Biochemist: What surface does the binder cover on this target, a POTRA domain-containing protein from Alphaproteobacteria?

The target sequence, possibly a single domain, is: MKLFNWLLGVSFCFLNSYGEKMSYVPGTEDIPLMEGTSHITEEPNVFDASQGRVSISKVISSSQIREIESFYENSLVNLGWKGLSKNKYQRGNQLLDIKIDPMGEKTLITFELKESR

The starting nanobody is: QVQLVESGGGPVEAGGSLRLSCAASGRINRNYALAWFRQAPGKEREFLSVLFLAIDEASIADSVKGRFTMSRDPAKITVYLQMNGLKPEDTAVYYCAAVNLLSPIVGSSADSFDDWGQGTQVTVSS

Structural biologist: It covers a patch of strands and loops where the target's hydrophobic Ile40, Ile60, Met103 and Leu108 lie among its charged Lys58, Glu105 and Lys106. Numbering runs sequentially along each chain, with no antibody scheme. All structures and binding effects here are a model's predictions, untested by any assay.

Biochemist: Each round modifies the best design so far, the parent. What do R30W and F52K do?

Structural biologist: They give a large predicted loss, with no reliable pose. In the parent, CDR1's Arg30 only grazes the target, while CDR2's Phe52 rests against target Ile40, Ile60 and Met103. Putting a charge in that greasy patch is probably costly, though the two replacements aren't separated.

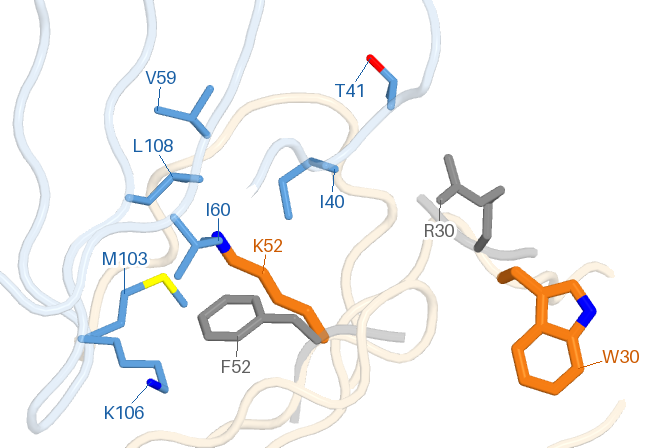
R30W and F52K overlaid on the parent's pose, with old side chains gray, new ones orange, and target residues including Ile40, Ile60 and Met103 blue. The close-ups each come from a single predicted structure, whose polar contacts are dashed; a bond that most other predictions lack is treated as absent in the text.

Biochemist: How about F52Y, I55Y and S59V, all in CDR2?

Structural biologist: That variant is far inferior by the score and cannot be placed confidently. The parent's Ile55 lies against target Ser38 and Ile60, and its Ser59 hydrogen-bonds to the backbone of target Met103, Glu105 and Lys106. Valine lacks serine's hydroxyl, and the tyrosines may crowd the interface.

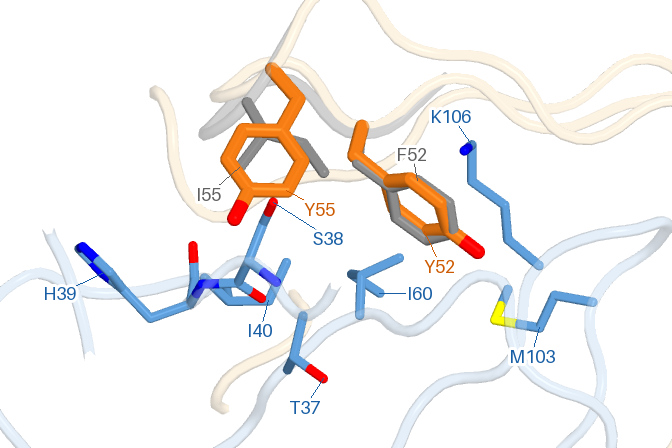
I55Y and F52Y overlaid on the parent's pose, near target Ser38, Ile40 and Ile60.

Biochemist: And R30K, F52L and F113V?

Structural biologist: Another large predicted loss, with the pose uncertain. Binder Arg30 and CDR3's Phe113 make only marginal contact, so losing the ring at 52 is a plausible cause. However, Phe113 could also support its own loop.

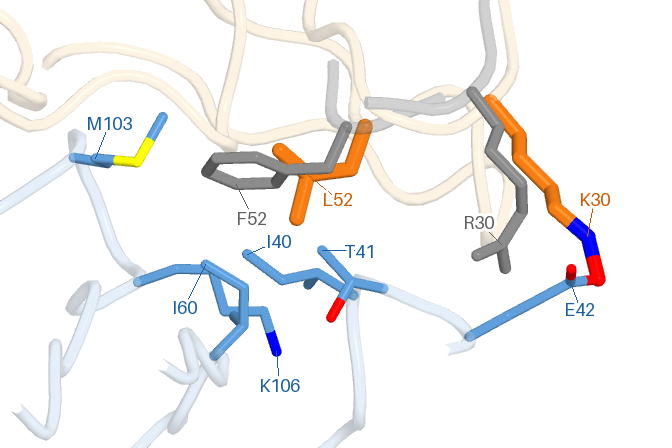
F52L and R30K with target Ile40, Glu42, Ile60 and Met103.

Biochemist: What comes of S59R, L101D and L102E?

Structural biologist: The result is far inferior by the score, and no dependable pose emerges. In the parent's CDR3, Leu101 sits against target Ile40 and bonds through its backbone to target Lys58, while Leu102 hardly engages. Aspartate would suit Ile40 poorly, but the binder also gives up Ser59.

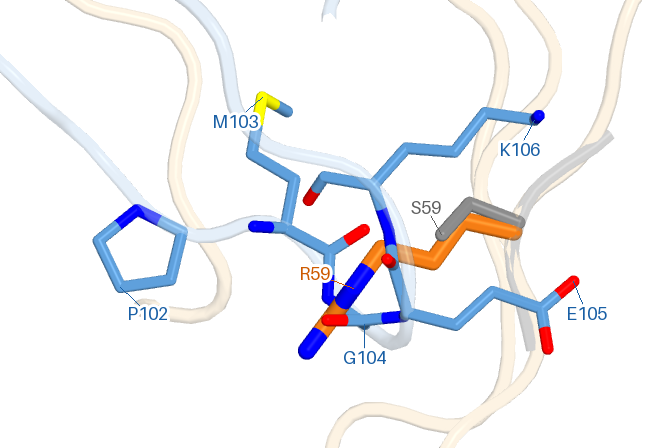
S59R overlaid on the parent's pose, beside target Met103, Glu105 and Lys106.

Biochemist: What about S103T alone?

Structural biologist: It is a predicted gain and becomes the parent. This CDR3 residue keeps its backbone hydrogen bond to target Lys58. Elsewhere, binder Asn31 gains a bond to the backbone of target Glu42, and binder Leu101 and Pro104 meet target Thr41 and Ile56 respectively, although Phe52 leaves target Met103. Threonine's branched side chain may settle the loop into a better shape.

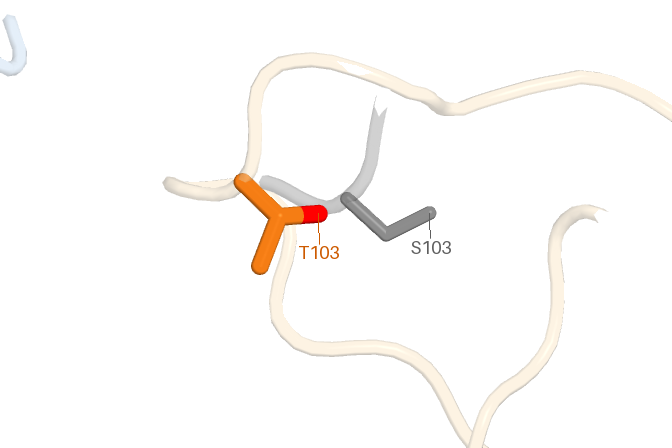
S103T, with no target residue near enough to draw.

Biochemist: With Thr103 in place, how do I55L and L101F fare?

Structural biologist: They are inferior by the score. Leu55 turns glancing contacts into packing with target Ser38, Ile40 and Ile60. Phe101 keeps target Ile40 and trades Thr41 for packing against Lys58 and Leu108. But the binder loses Asn31's hydrogen bond and packing by Arg30 and Pro104, which may outweigh the additions.

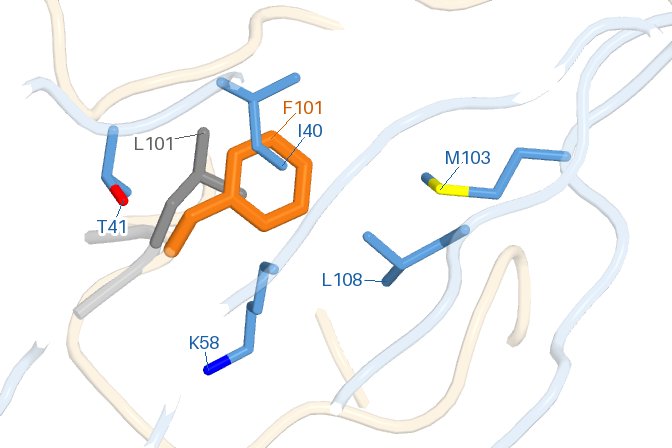
L101F among target Ile40, Thr41, Lys58 and Leu108.

Biochemist: And N31H with V106W?

Structural biologist: The predicted loss is large. Asn31 touches target Thr41 and bonds to Glu42, whereas His31 merely brushes target Ile40. In CDR3, Val106 nestles against target Lys58 and Leu108, but tryptophan reaches Lys99 and Thr110 instead. Either replacement may be too big for the original fit.

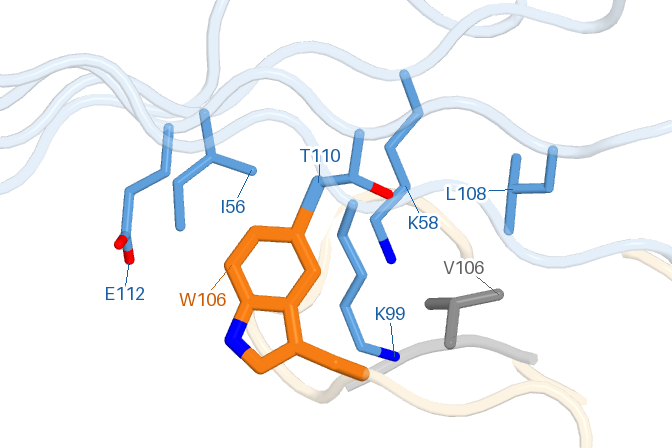
V106W with target Lys58, Lys99, Leu108 and Thr110.

Biochemist: What happens with N31Y, A54L and A58E?

Structural biologist: That design is far inferior by the score. Tyr31 still meets target Thr41 but loses the bond to Glu42. In CDR2, Leu54 extends alanine's contact with target Ile40 to Thr41 and Glu42, and position 58 stays marginal. The missing bond may matter, as may an acid placed near target Glu105.

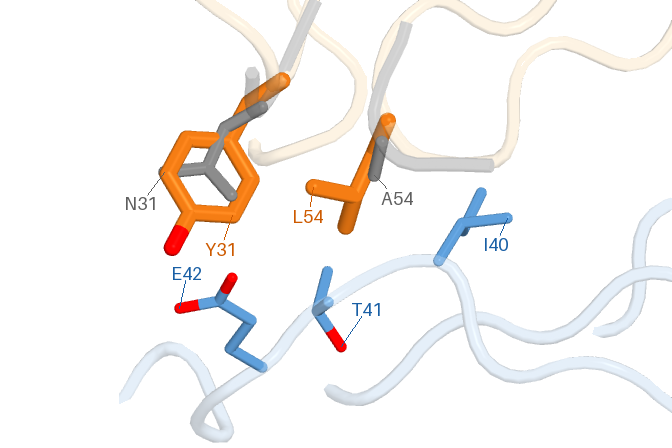
A54L and N31Y beside target Ile40, Thr41 and Glu42.

Biochemist: How about S59K, L102T and P104V?

Structural biologist: They bring a large predicted loss and no trustworthy pose. In this parent, Leu102 lies against target Thr41 and Asn45, bonding to the latter through its backbone, and Pro104 covers target Ile56. With Ser59 also replaced, the cause can't be singled out.

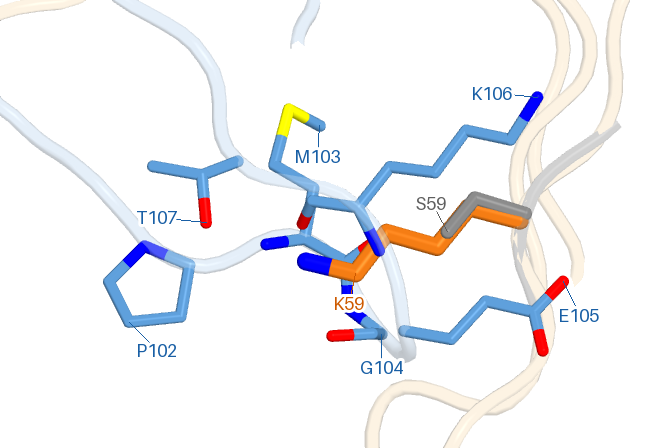
S59K overlaid on the parent's pose, near target Met103, Glu105 and Lys106.

Biochemist: And I55T, S59E and L102S?

Structural biologist: Far inferior by the score, again without a convincing pose. Binder Ile55 makes only light contact here. Serine at 102 would offer less packing surface than leucine, and glutamate at 59 cannot donate a hydrogen bond as serine does, so both may contribute.

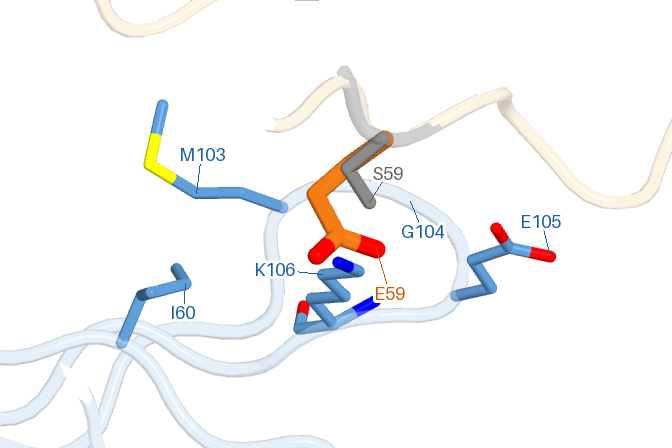
S59E overlaid on the parent's pose, with target Ile60, Met103, Glu105 and Lys106.

Biochemist: What does S59N do by itself?

Structural biologist: It causes a large predicted loss, and the pose becomes unreliable. This round isolates position 59. Asparagine can form hydrogen bonds too, so polarity seems insufficient. I infer that the target backbone at Met103, Glu105 and Lys106 needs a small hydroxyl group in just that spot.

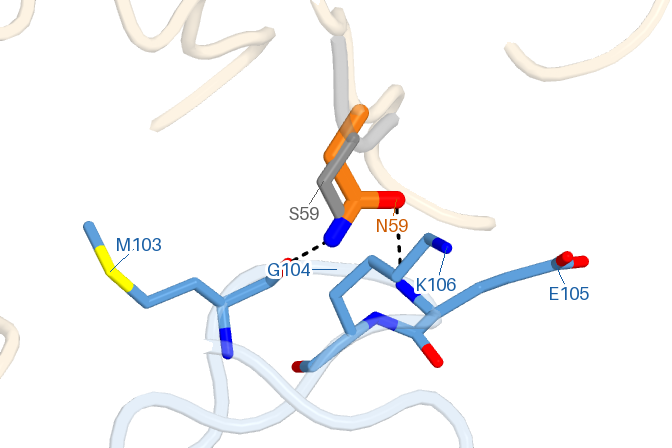
S59N beside target Met103, Gly104, Glu105 and Lys106.

Biochemist: And G107L, in CDR3?

Structural biologist: It is far inferior by the score. Glycine skims target Met103 and Leu108, while leucine only grazes target Asp101, and binder Val106 loses its hold on target Leu108. Leucine's bulk may displace the loop.

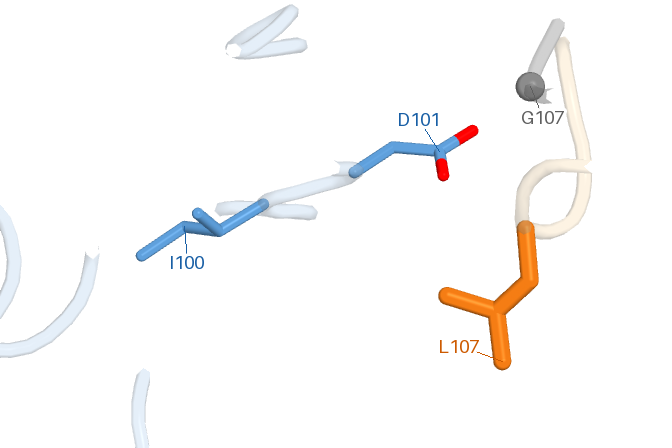
G107L near target Ile100 and Asp101, with the parent overlaid on the variant's pose.

Biochemist: What about L102M and V106P?

Structural biologist: That pair gives a predicted loss. Met102 preserves leucine's contacts with target Thr41 and Asn45. Pro106 has no stable contact to replace valine's with target Lys58 and Leu108, making it the likelier cause, though it isn't tested alone.

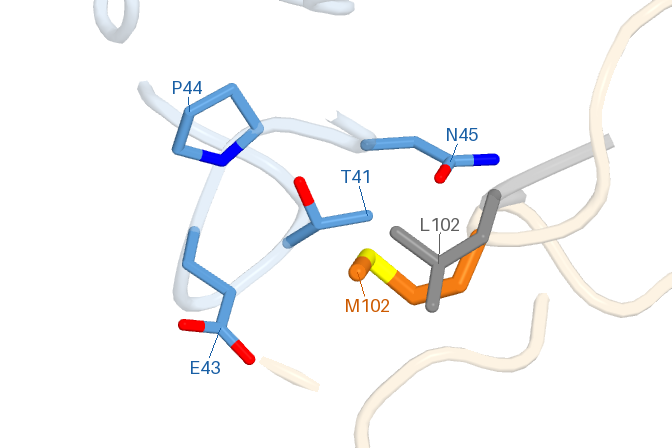
L102M with target Thr41, Glu43, Pro44 and Asn45.

Biochemist: How do R30S and G107T fare?

Structural biologist: They are superior by the score, and both carry forward. Ser30 hydrogen-bonds to target Glu42, replacing arginine's salt bridge and packing there. Thr107 lightly touches target Lys99, Asp101 and Met103, and binder Val106 gains contact with that methionine. Position 107 can therefore accept a side chain smaller than leucine's, at least alongside Ser30, but the credit can't be divided.

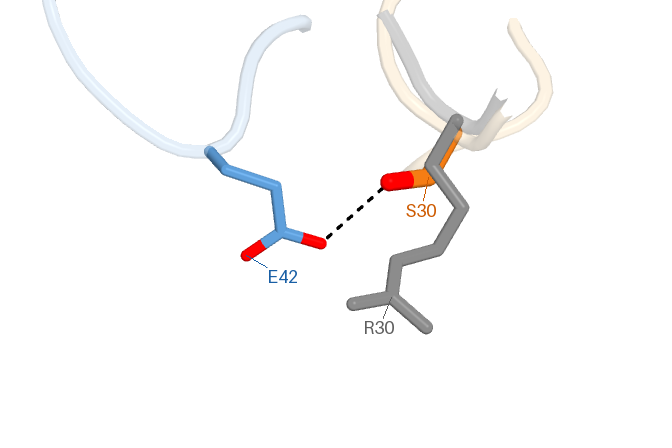
R30S beside target Glu42.

Biochemist: On that parent, what do A54H, P104N and S109K do?

Structural biologist: They yield a predicted gain and are kept. His54 spans target Ile40, Thr41 and Glu42, where alanine meets only Ile40. Leucine has similar reach in a losing combination, so reach alone guarantees nothing. Asn104 exchanges proline's contact with target Ile56 for a backbone bond to target Lys58, as Thr103 loses its own. Binder Ala58 gains a backbone bond to target Lys106, and Leu102 leaves target Thr41. Position 109 has no stable contact before or after, so contacts don't explain any part it plays.

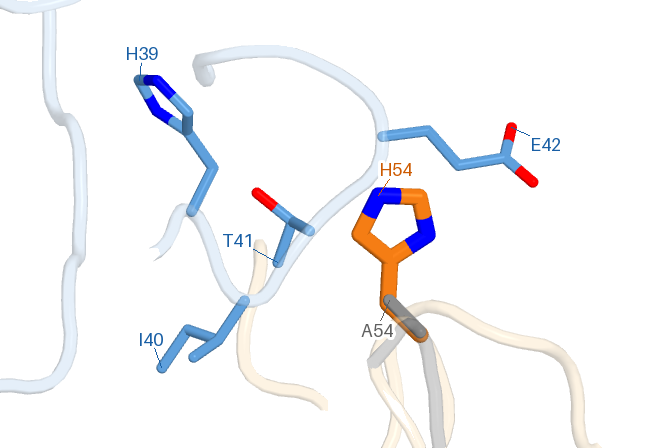
A54H with target His39, Ile40, Thr41 and Glu42.

Biochemist: Which design is best overall?

Structural biologist: That one, carrying R30S, A54H, S103T, P104N, G107T and S109K. It is far superior to the start by the score, with a confidently predicted interface.

Its sequence is: QVQLVESGGGPVEAGGSLRLSCAASGRINSNYALAWFRQAPGKEREFLSVLFLHIDEASIADSVKGRFTMSRDPAKITVYLQMNGLKPEDTAVYYCAAVNLLTNIVTSKADSFDDWGQGTQVTVSS

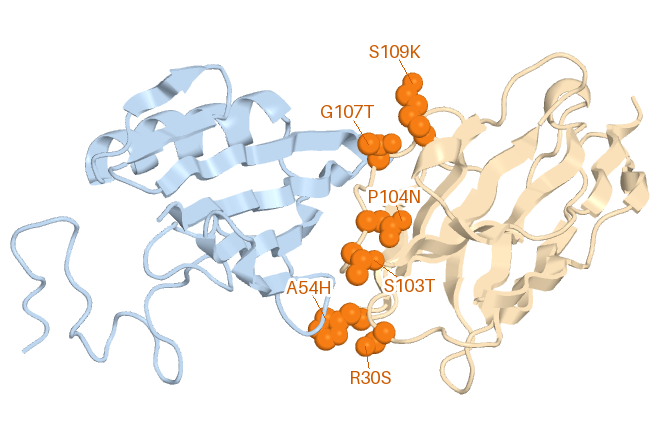
The final complex, with the target pale blue, the binder pale orange, and side chains that differ from the start as orange spheres.

Biochemist: So what does this target want from a binder?

Structural biologist: The predictions favor hydrophobic packing bordered by closely fitted hydrogen bonds. Binder Phe52 and Leu101 cover target Ile40, Phe47 and Val50 cover target Met103, and compact Val106 fits target Lys58 and Leu108. Serine at binder position 59 is the clearest preference, and nearby Glu57 and Lys65, never varied, form salt bridges to target Lys106 and Glu105. On the binder, Asn31 seems worth keeping for its bond to the target backbone, Thr103 helps by itself, and the other retained replacements are supported only as groups.

The predictions argue against replacing binder Ser59 or putting leucine at 107. Less certainly, since these changes come in combinations, they disfavor replacing Phe52, aromatic rings at 31, acids at 101 and 102, and tryptophan or proline at 106.